User: The target is a possible N-acylneuraminate cytidylyltransferase from Pasteurellaceae.

Target sequence: MLTDQDIFNRYQVKKAEFEKQADITLVGHSLFDMWSDISPEIQLRGKRVANLGISGVSARQYLDVIIKPQLINYLGKKVFIFLGVNDIVKEPEYSHAKVLDWICDIWQALVKISPESEFFLLEATPVNNIATTDNSSIMALNDYLRENCPERLTFIDTWQDFVGKDGKLDLTLCTDGLHFNRKGYEVLTRKLTQYL

Starting nanobody, numbered sequentially along the chain: QLQLVESGGGLVQAGGSLRLSCTASGSKYPMGWFRQGPGKEREFVASISWSGSSTYYVDSVKGRFTISRDNAKNTLYLQMNSLKSEDTAVYYCAARSSEDFEGQMHWGKGTRVTVSS

Predicted structure:
């Protein structure tokens, strides 16, 4: 389980990405971060992307380690936030309300950096046969966040794009029942481009 | 498993140059150099994106150090010019493997750089 220092060290290794000026900014955990492993120069509909994802990060850690120290200085006109699922297993203070509070604090700080940007929160995606996390817990978090997002933070439904007929993450879209393969990122690309 | 092996350290006089190398297996992740001077905490030095298109340097080394990578050889480099005594440290390369979704940052064993006045 990654400590706050581990998260900070990961940020430092990708500081060049945090300084990148781009049209689109991705704020999140491994599902954004590992996209760069497959596509080192992500582009969405030809637009440049800054990938500020940090693998293993919870929303609480992103807030405390990245946002509060003001380590983000530039945002694109479209900002996608993909956080919350790691909090289920990592944060002793976890509750749906706490995750919403942490995400809203992140969002408010990002609005101050770039008031003219559009902000989106991605629904956490399903898993398939993961020992530490189950889909009922993820769905409960998703339902709470969908119902309680501030109006300027647009919630993006993703579940139906990634779930298979058995109600679990479609195994053709992932490597391990959680993390996307190339086909999974093609689905994510199609979804995000609907909001560009 | 991701393995990181640094080389190229040594003893050099102030004003001199050294080139550090780090061989890494299988990572398509941004990579960086850190250093730990005598009695100090490990500190960040420089980072580079996987493609090599974006770099960042701590202010104390800007203009003197150049980070680069050769992805065909899975090797990260740090060219250090105009070395100063305060650059004396053990230098570590660091990366996350593409297969390490919950793991920790991977560190090399380090290579020692000593800058004499």
């Amino acid at each position: 389980m990654l400590t706050d220092q581990d998260i900070f060290n990961r940020y430092q290794v990708k500081k060049a990405e945090f300084e990148k000026q781009a049209d689109i900014t991705l704020v999140g955990h491994s599902l954004f971060d590992m996209w760069s492993d497959i596509s080192p120069e992500i582009q969405l509909r030809g637009k440049r992307v800054a990938n500020l994802g940090i693998s293993g990060v919870s929303a609480r850690q992103y807030l405390d380690v990245i946002i509060k120290p003001q380590l983000i200085n530039y945002l694109g006109k479209k900002v996608f936030i993909f956080l919350g699922v790691n909090d289920i297993v990592k944060e002793p203070e976890y509750s749906h309300a706490k995750v919403l509070d942490w995400i809203c604090d992140i969002w408010q700080a990002l609005v101050k950096i770039s008031p003219e940007s559009e902000f989106f929160l991605l629904e956490a995606t399903p898993v398939n046969n993961i020992a530490t996390t189950d889909n009922s817990s993820i769905m409960a978090l998703n339902d709470y966040l969908r119902e309680n997002c501030p109006e300027r933070l647009t919630f993006i439904d993703t579940w139906q794009d990634f779930v298979g007929k058995d109600g679990k993450l479609d195994l053709t879209l992932c490597t391990d029942g959680l993390h996307f393969n190339r086909k999974g990122y093609e689905v994510l690309t199609r979804k995000l481009t609907q909001y560009l | 498993q991701l393995q990181l092996v640094e080389s190229g350290g040594g003893l050099v006089q102030a004003g001199g140059s050294l080139r550090l190398s780090c061989t890494a297996s299988g990572s398509k992740y941004p990579m960086g150099w850190f250093r730990q001077g005598p009695g100090k905490e490990r500190e960040f030095v420089a980072s580079i994106s996987w493609s090599g298109s974006s770099t960042y340097y701590v202010d104390s080394v800007k203009g003197r150090f150049t980070i680069s990578r050769d992805n065909a050889k899975n090797t990260l480099y740090l060219q250090m010019n105009s070395l100063k005594s305060e650059d004396t440290a053990v230098y570590y390369c660091a990366a996350r493997s593409s297969e390490d979704f919950e793991g920790q940052m991977h560190w090399g064993k380090g290579t020692r750089v000593t800058v004499s006045s």

Expert: All structures and binding outcomes here are predictions, with no measured affinities behind them.

User: What does W to A at position 50 of the binder do?

Expert: This mutant scores far above the starting design and becomes the parent. Alanine still rests against target P40, as tryptophan does. Binder K28 and S51 now reach P40 too, and binder S47 gains a hydrogen bond to the backbone of target A16, though some packing on target V13 and D37 goes. Removing the bulky ring probably lets its neighbors settle closer.

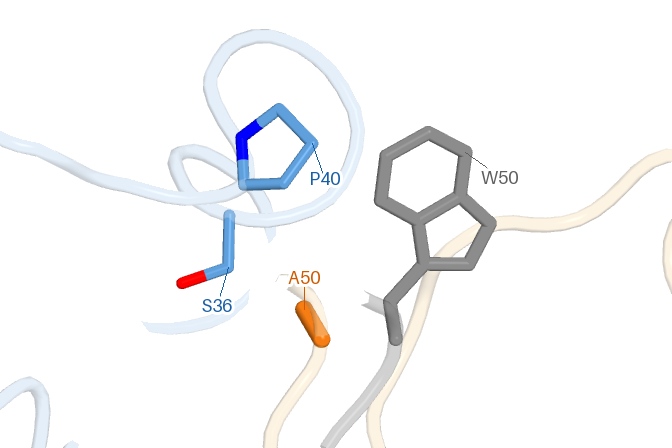
W to A at position 50 near target S36 and P40, with the old side chain gray, the new one orange and target residues blue. Only one of the repeated predictions is pictured each time, with dashes for its possible hydrogen bonds; the text follows the consensus of the predictions, so the two can differ.

User: How about M to I at position 105?

Expert: It scores about level with the parent, so methionine stays. Either hydrophobic side chain lies against target N9, R10 and V13, suggesting that this patch tolerates some variation in shape.

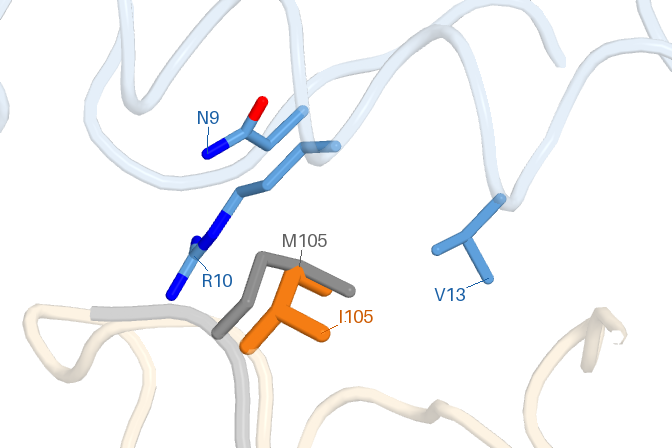
M to I at position 105, with target N9, R10 and V13.

User: And G to P at position 32?

Expert: The result is a much poorer predicted binder. Proline presses on target V13, which glycine only grazes, but binder F34 and S47 lose their own packing there. The rigid ring may crowd them out or distort the nanobody's strand.

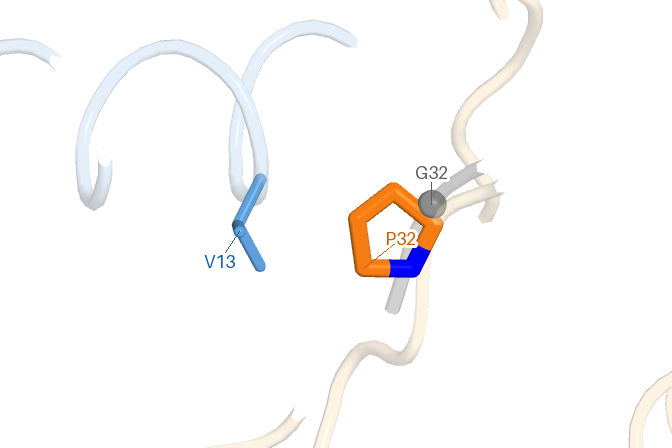
G to P at position 32, beside target V13.

User: What happens with S to Q at position 97?

Expert: That scores below the parent. Serine only brushes target R10, and the longer glutamine finds no stable partner. So small a change in contacts does not explain the drop.

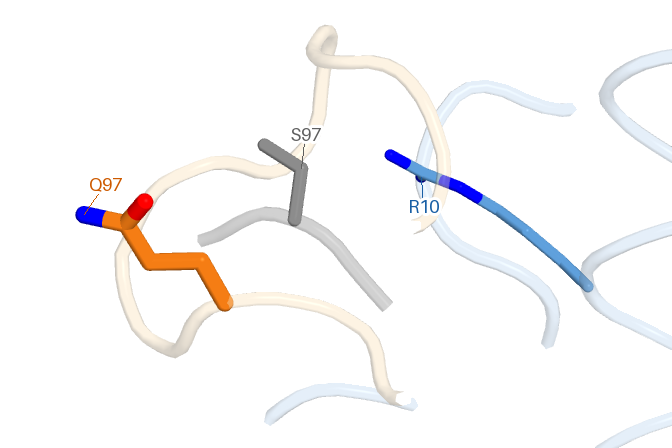
S to Q at position 97, with target R10.

User: What about R to V at position 96 together with E to S at position 99?

Expert: The pair scores far below the parent. Binder R96 forms salt bridges with target D33 and D37, whereas valine offers only packing on target R10 and V13. Position 99 also loses a backbone hydrogen bond to R10. Lost charge pairing is a plausible cause, but the mutations' effects cannot be separated.

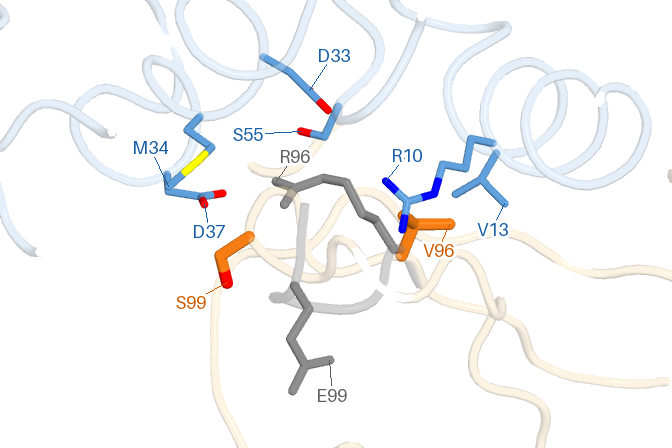
R to V at position 96 and E to S at position 99, with target R10, V13, D33, M34 and D37.

User: How does S to L at position 98 fare?

Expert: It makes a poorer predicted binder. Serine has marginal contact with target M34, and leucine has equally little with target D37. The contacts leave the cause unclear.

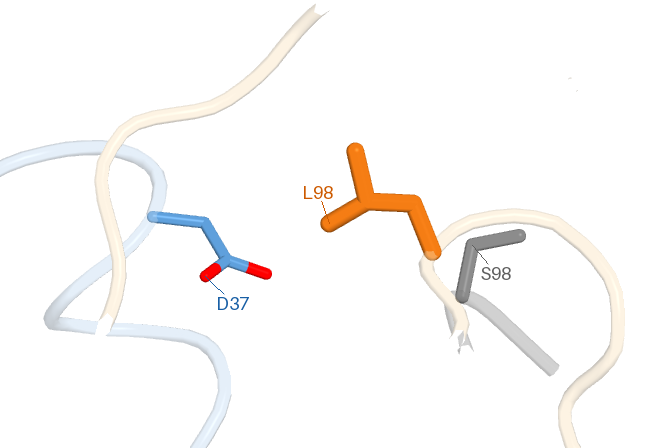
S to L at position 98, near target D37.

User: And S to R at position 97?

Expert: Arginine scores below the parent's serine. Like glutamine, it gives up the faint contact with target R10 and makes no lasting replacement. Perhaps this part of the binder loop prefers a small residue.

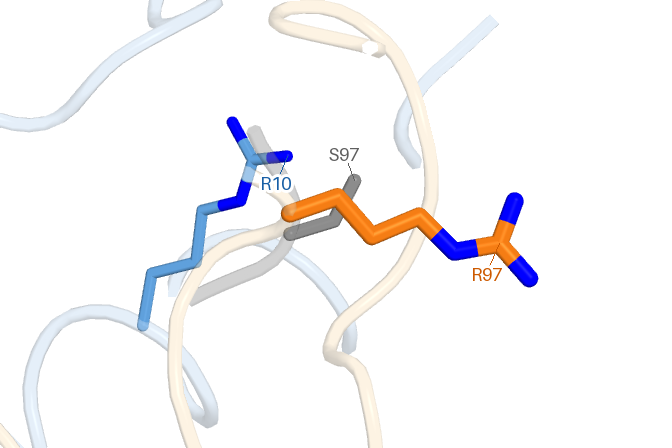
S to R at position 97, with target R10.

User: What comes of Y to H at position 29 plus S to F at position 51?

Expert: This mutant is a far poorer predicted binder. Either residue at 29 merely skims target D37. Phenylalanine at 51 keeps the packing on target P40 but lacks serine's hydroxyl for hydrogen bonding to target E41, and binder S53 loses its bond to E41 as well. That points toward position 51, although neither mutation is tested alone.

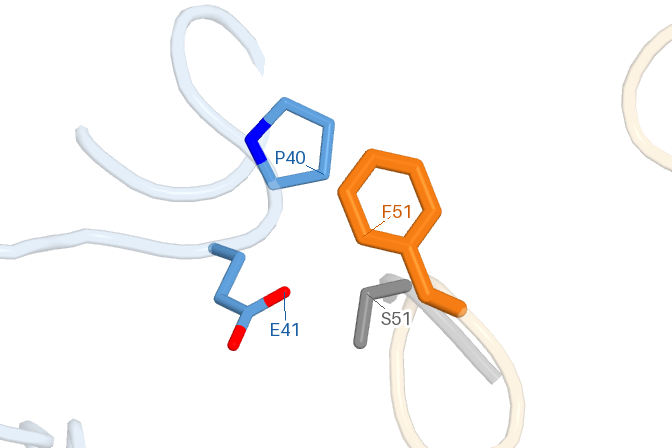
S to F at position 51, with target P40 and E41.

User: What does R to H at position 96 do?

Expert: It scores below the parent. Histidine still touches target R10, but the salt bridges to target D33 and D37 disappear. Being shorter and mostly uncharged, it seems ill suited to this acidic patch.

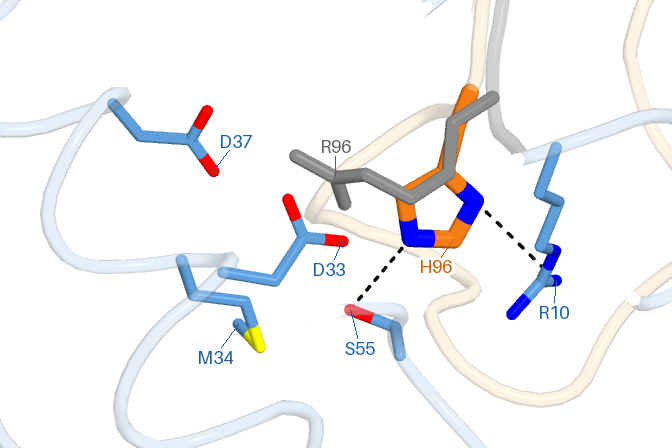
R to H at position 96, with target R10, D33, M34 and D37.

User: How about S to Q at position 47?

Expert: Glutamine makes a much poorer predicted binder. The parent's serine nestles against target V13 and hydrogen bonds to the backbone of target A16. The mutant cannot be placed reliably on the target, so its contacts are unknown, but a longer side chain may simply not fit.

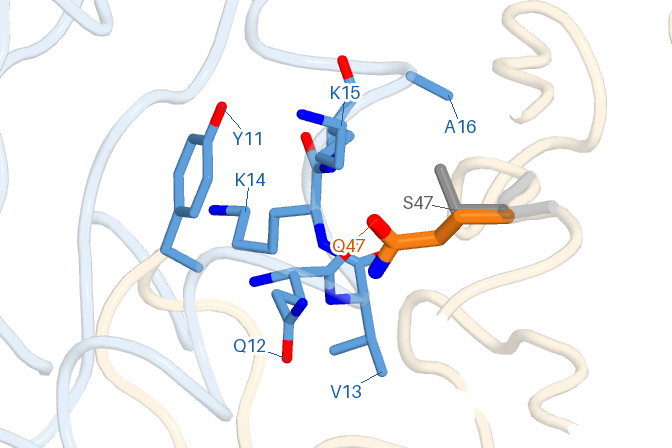
S to Q at position 47, overlaid on the parent's pose, with target Y11 through A16.

User: And Q to R at position 104?

Expert: The two score about the same, and the parent is kept. Glutamine lies against target D6, while arginine only grazes target L2, and binder R96 now sits near the like charge of target R10. The D6 contact appears dispensable.

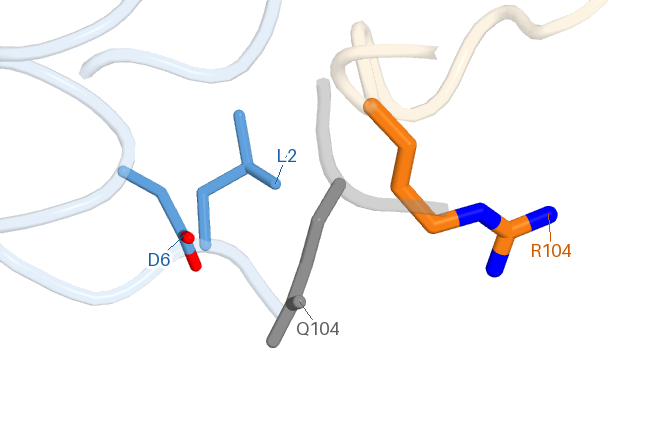
Q to R at position 104, with target L2 and D6.

User: What about S to R at position 51 with R to K at position 96?

Expert: Together they score far below the parent. There, binder S51 hydrogen bonds to target E41, and binder R96 pairs with target D33 and D37. The mutant has no trustworthy bound arrangement to compare. Lysine keeps the charge but has less reach, and arginine adds bulk at 51, so either could be responsible.

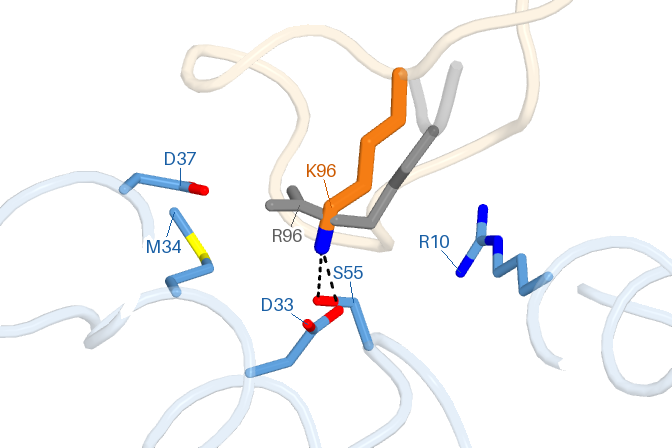
R to K at position 96, with target R10, D33, M34 and D37.

User: What happens with R to Y at position 96?

Expert: Tyrosine scores far below arginine. It leans on target R10 and K14 and hydrogen bonds to target D33, but cannot form the salt bridges with D33 and D37. A neutral hydrogen bond apparently does not substitute for charge pairing here.

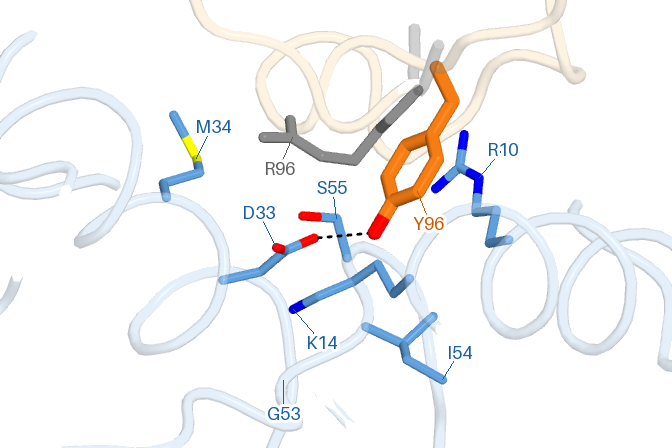
R to Y at position 96, with target R10, K14, D33 and M34.

User: How about F to Y at position 101 plus Q to P at position 104?

Expert: This is a better predicted binder, and both mutations pass into the new parent. Phenylalanine lies against target G56, N86 and K90. Tyrosine instead packs against target M34 and H179, with a hydrogen bond to H179 and a backbone hydrogen bond to target R10. Proline gives up glutamine's contact with target D6. The added hydroxyl may anchor the loop while proline stiffens it, but neither can be credited alone.

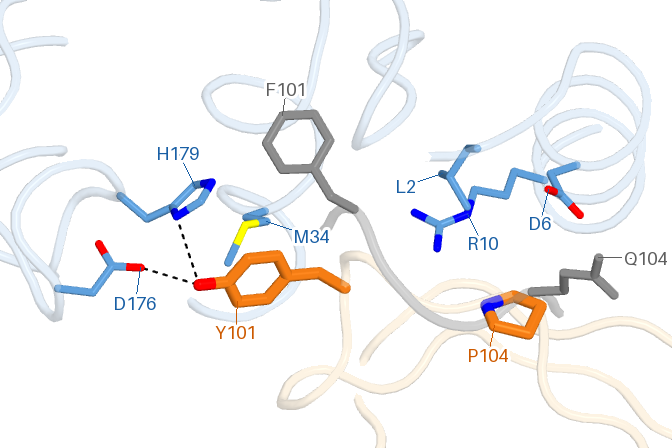
F to Y at position 101 and Q to P at position 104, with the earlier binder overlaid on the new pose, near target D6, R10, M34 and H179.

User: And S to E at position 47?

Expert: It scores far below the parent. In this parent, serine hydrogen bonds to the backbone of target V13, K15 and A16, whereas glutamate yields no dependable placement. A larger, charged group is probably hard to bury so close to the target helix.

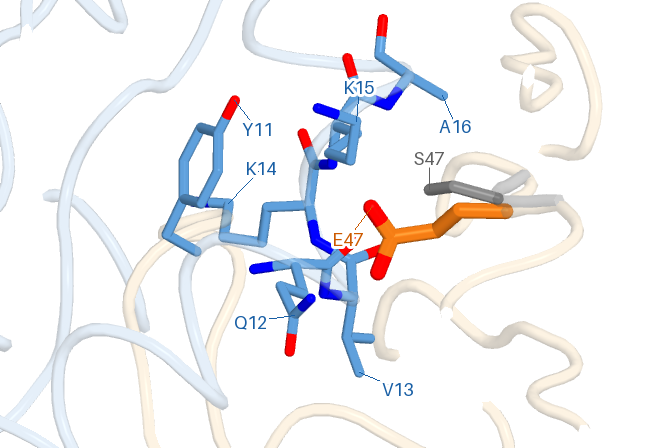
S to E at position 47, overlaid on the parent's pose, with target Y11 through A16.

User: What does Y to G at position 29 do?

Expert: The mutant scores above the parent and replaces it. Tyrosine's packing on target K14 and D33 goes, along with its hydrogen bond to D33, and glycine hardly reaches target D37. Meanwhile, binder K28, S47 and A50 gain packing on target D37, V13 and S36, respectively. Less bulk or a more flexible backbone may let the surrounding surface fit better.

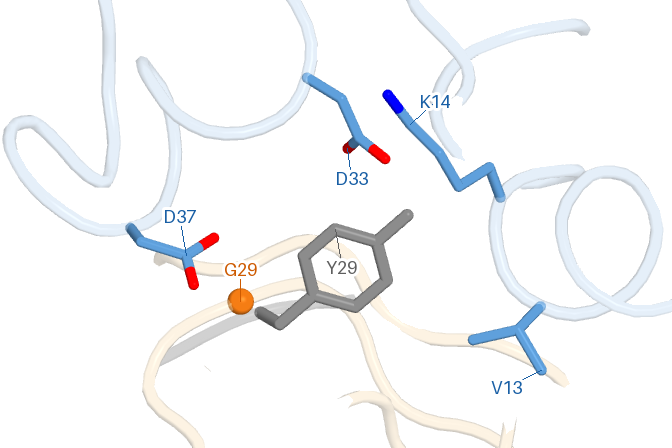
Y to G at position 29, with target V13, K14, D33 and D37.

User: How does S to G at position 47 fare?

Expert: Glycine gives a far poorer predicted binder. Serine's contacts with target V13 and A16 vanish, the binder shifts, and its Y101 loses a hydrogen bond to target T175. Taken with glutamine and glutamate, this suggests the site needs a side chain that is small yet able to hydrogen bond.

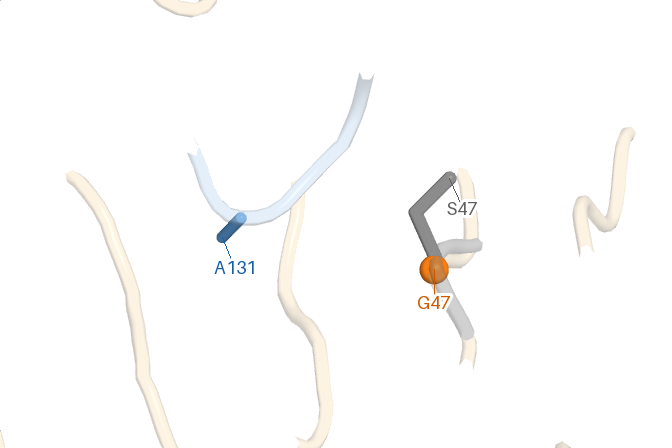
S to G at position 47, with the parent overlaid on the new pose and target A131 shown.

User: What about K to T at position 28 with R to P at position 96?

Expert: That combination scores far below the parent. Threonine retains little of lysine's packing on target D37, while proline loses arginine's salt bridge to D37 and its packing on target R10 and M34. Removing positive charge near this aspartate is a likely cost, though each mutation's share is unknown.

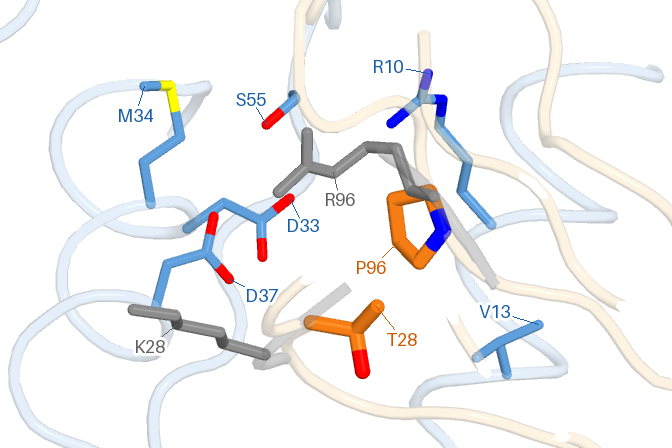
K to T at position 28 and R to P at position 96, with target R10, V13, D33, M34 and D37.

User: Which design is best overall?

Expert: It combines W to A at position 50, F to Y at position 101, Q to P at position 104 and Y to G at position 29. It is a far better predicted binder than the start, with a confidently modelled interface.

Its sequence: QLQLVESGGGLVQAGGSLRLSCTASGSKGPMGWFRQGPGKEREFVASISASGSSTYYVDSVKGRFTISRDNAKNTLYLQMNSLKSEDTAVYYCAARSSEDYEGPMHWGKGTRVTVSS

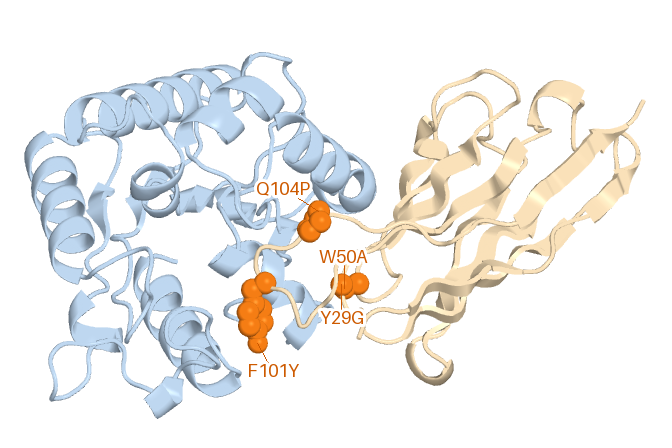
The whole final complex, with the target pale blue, the binder pale orange and side chains that differ from the start as orange spheres.

User: What does this target want from a binder?

Expert: The predictions most clearly favor serine at binder position 47, close against the target helix around V13 and A16, and arginine at 96, facing the acidic patch of target D33 and D37. They also favor small residues at binder positions 29 and 50. Evidence from paired mutations supports serine at 51, bonding to target E41, and tyrosine at 101, near target M34, T175 and H179, accompanied by proline at 104.

Binder F34, F44, Y56, M105 and W107 supply aromatic and hydrophobic packing along the target helix from N9 to E19, and binder E102 hydrogen bonds to target S30, G56 and H179. Of these, only 105 is varied, and it accepts isoleucine.

The predictions disfavor replacing binder S47 or R96, putting proline at 32, and placing long side chains at 97 or 98.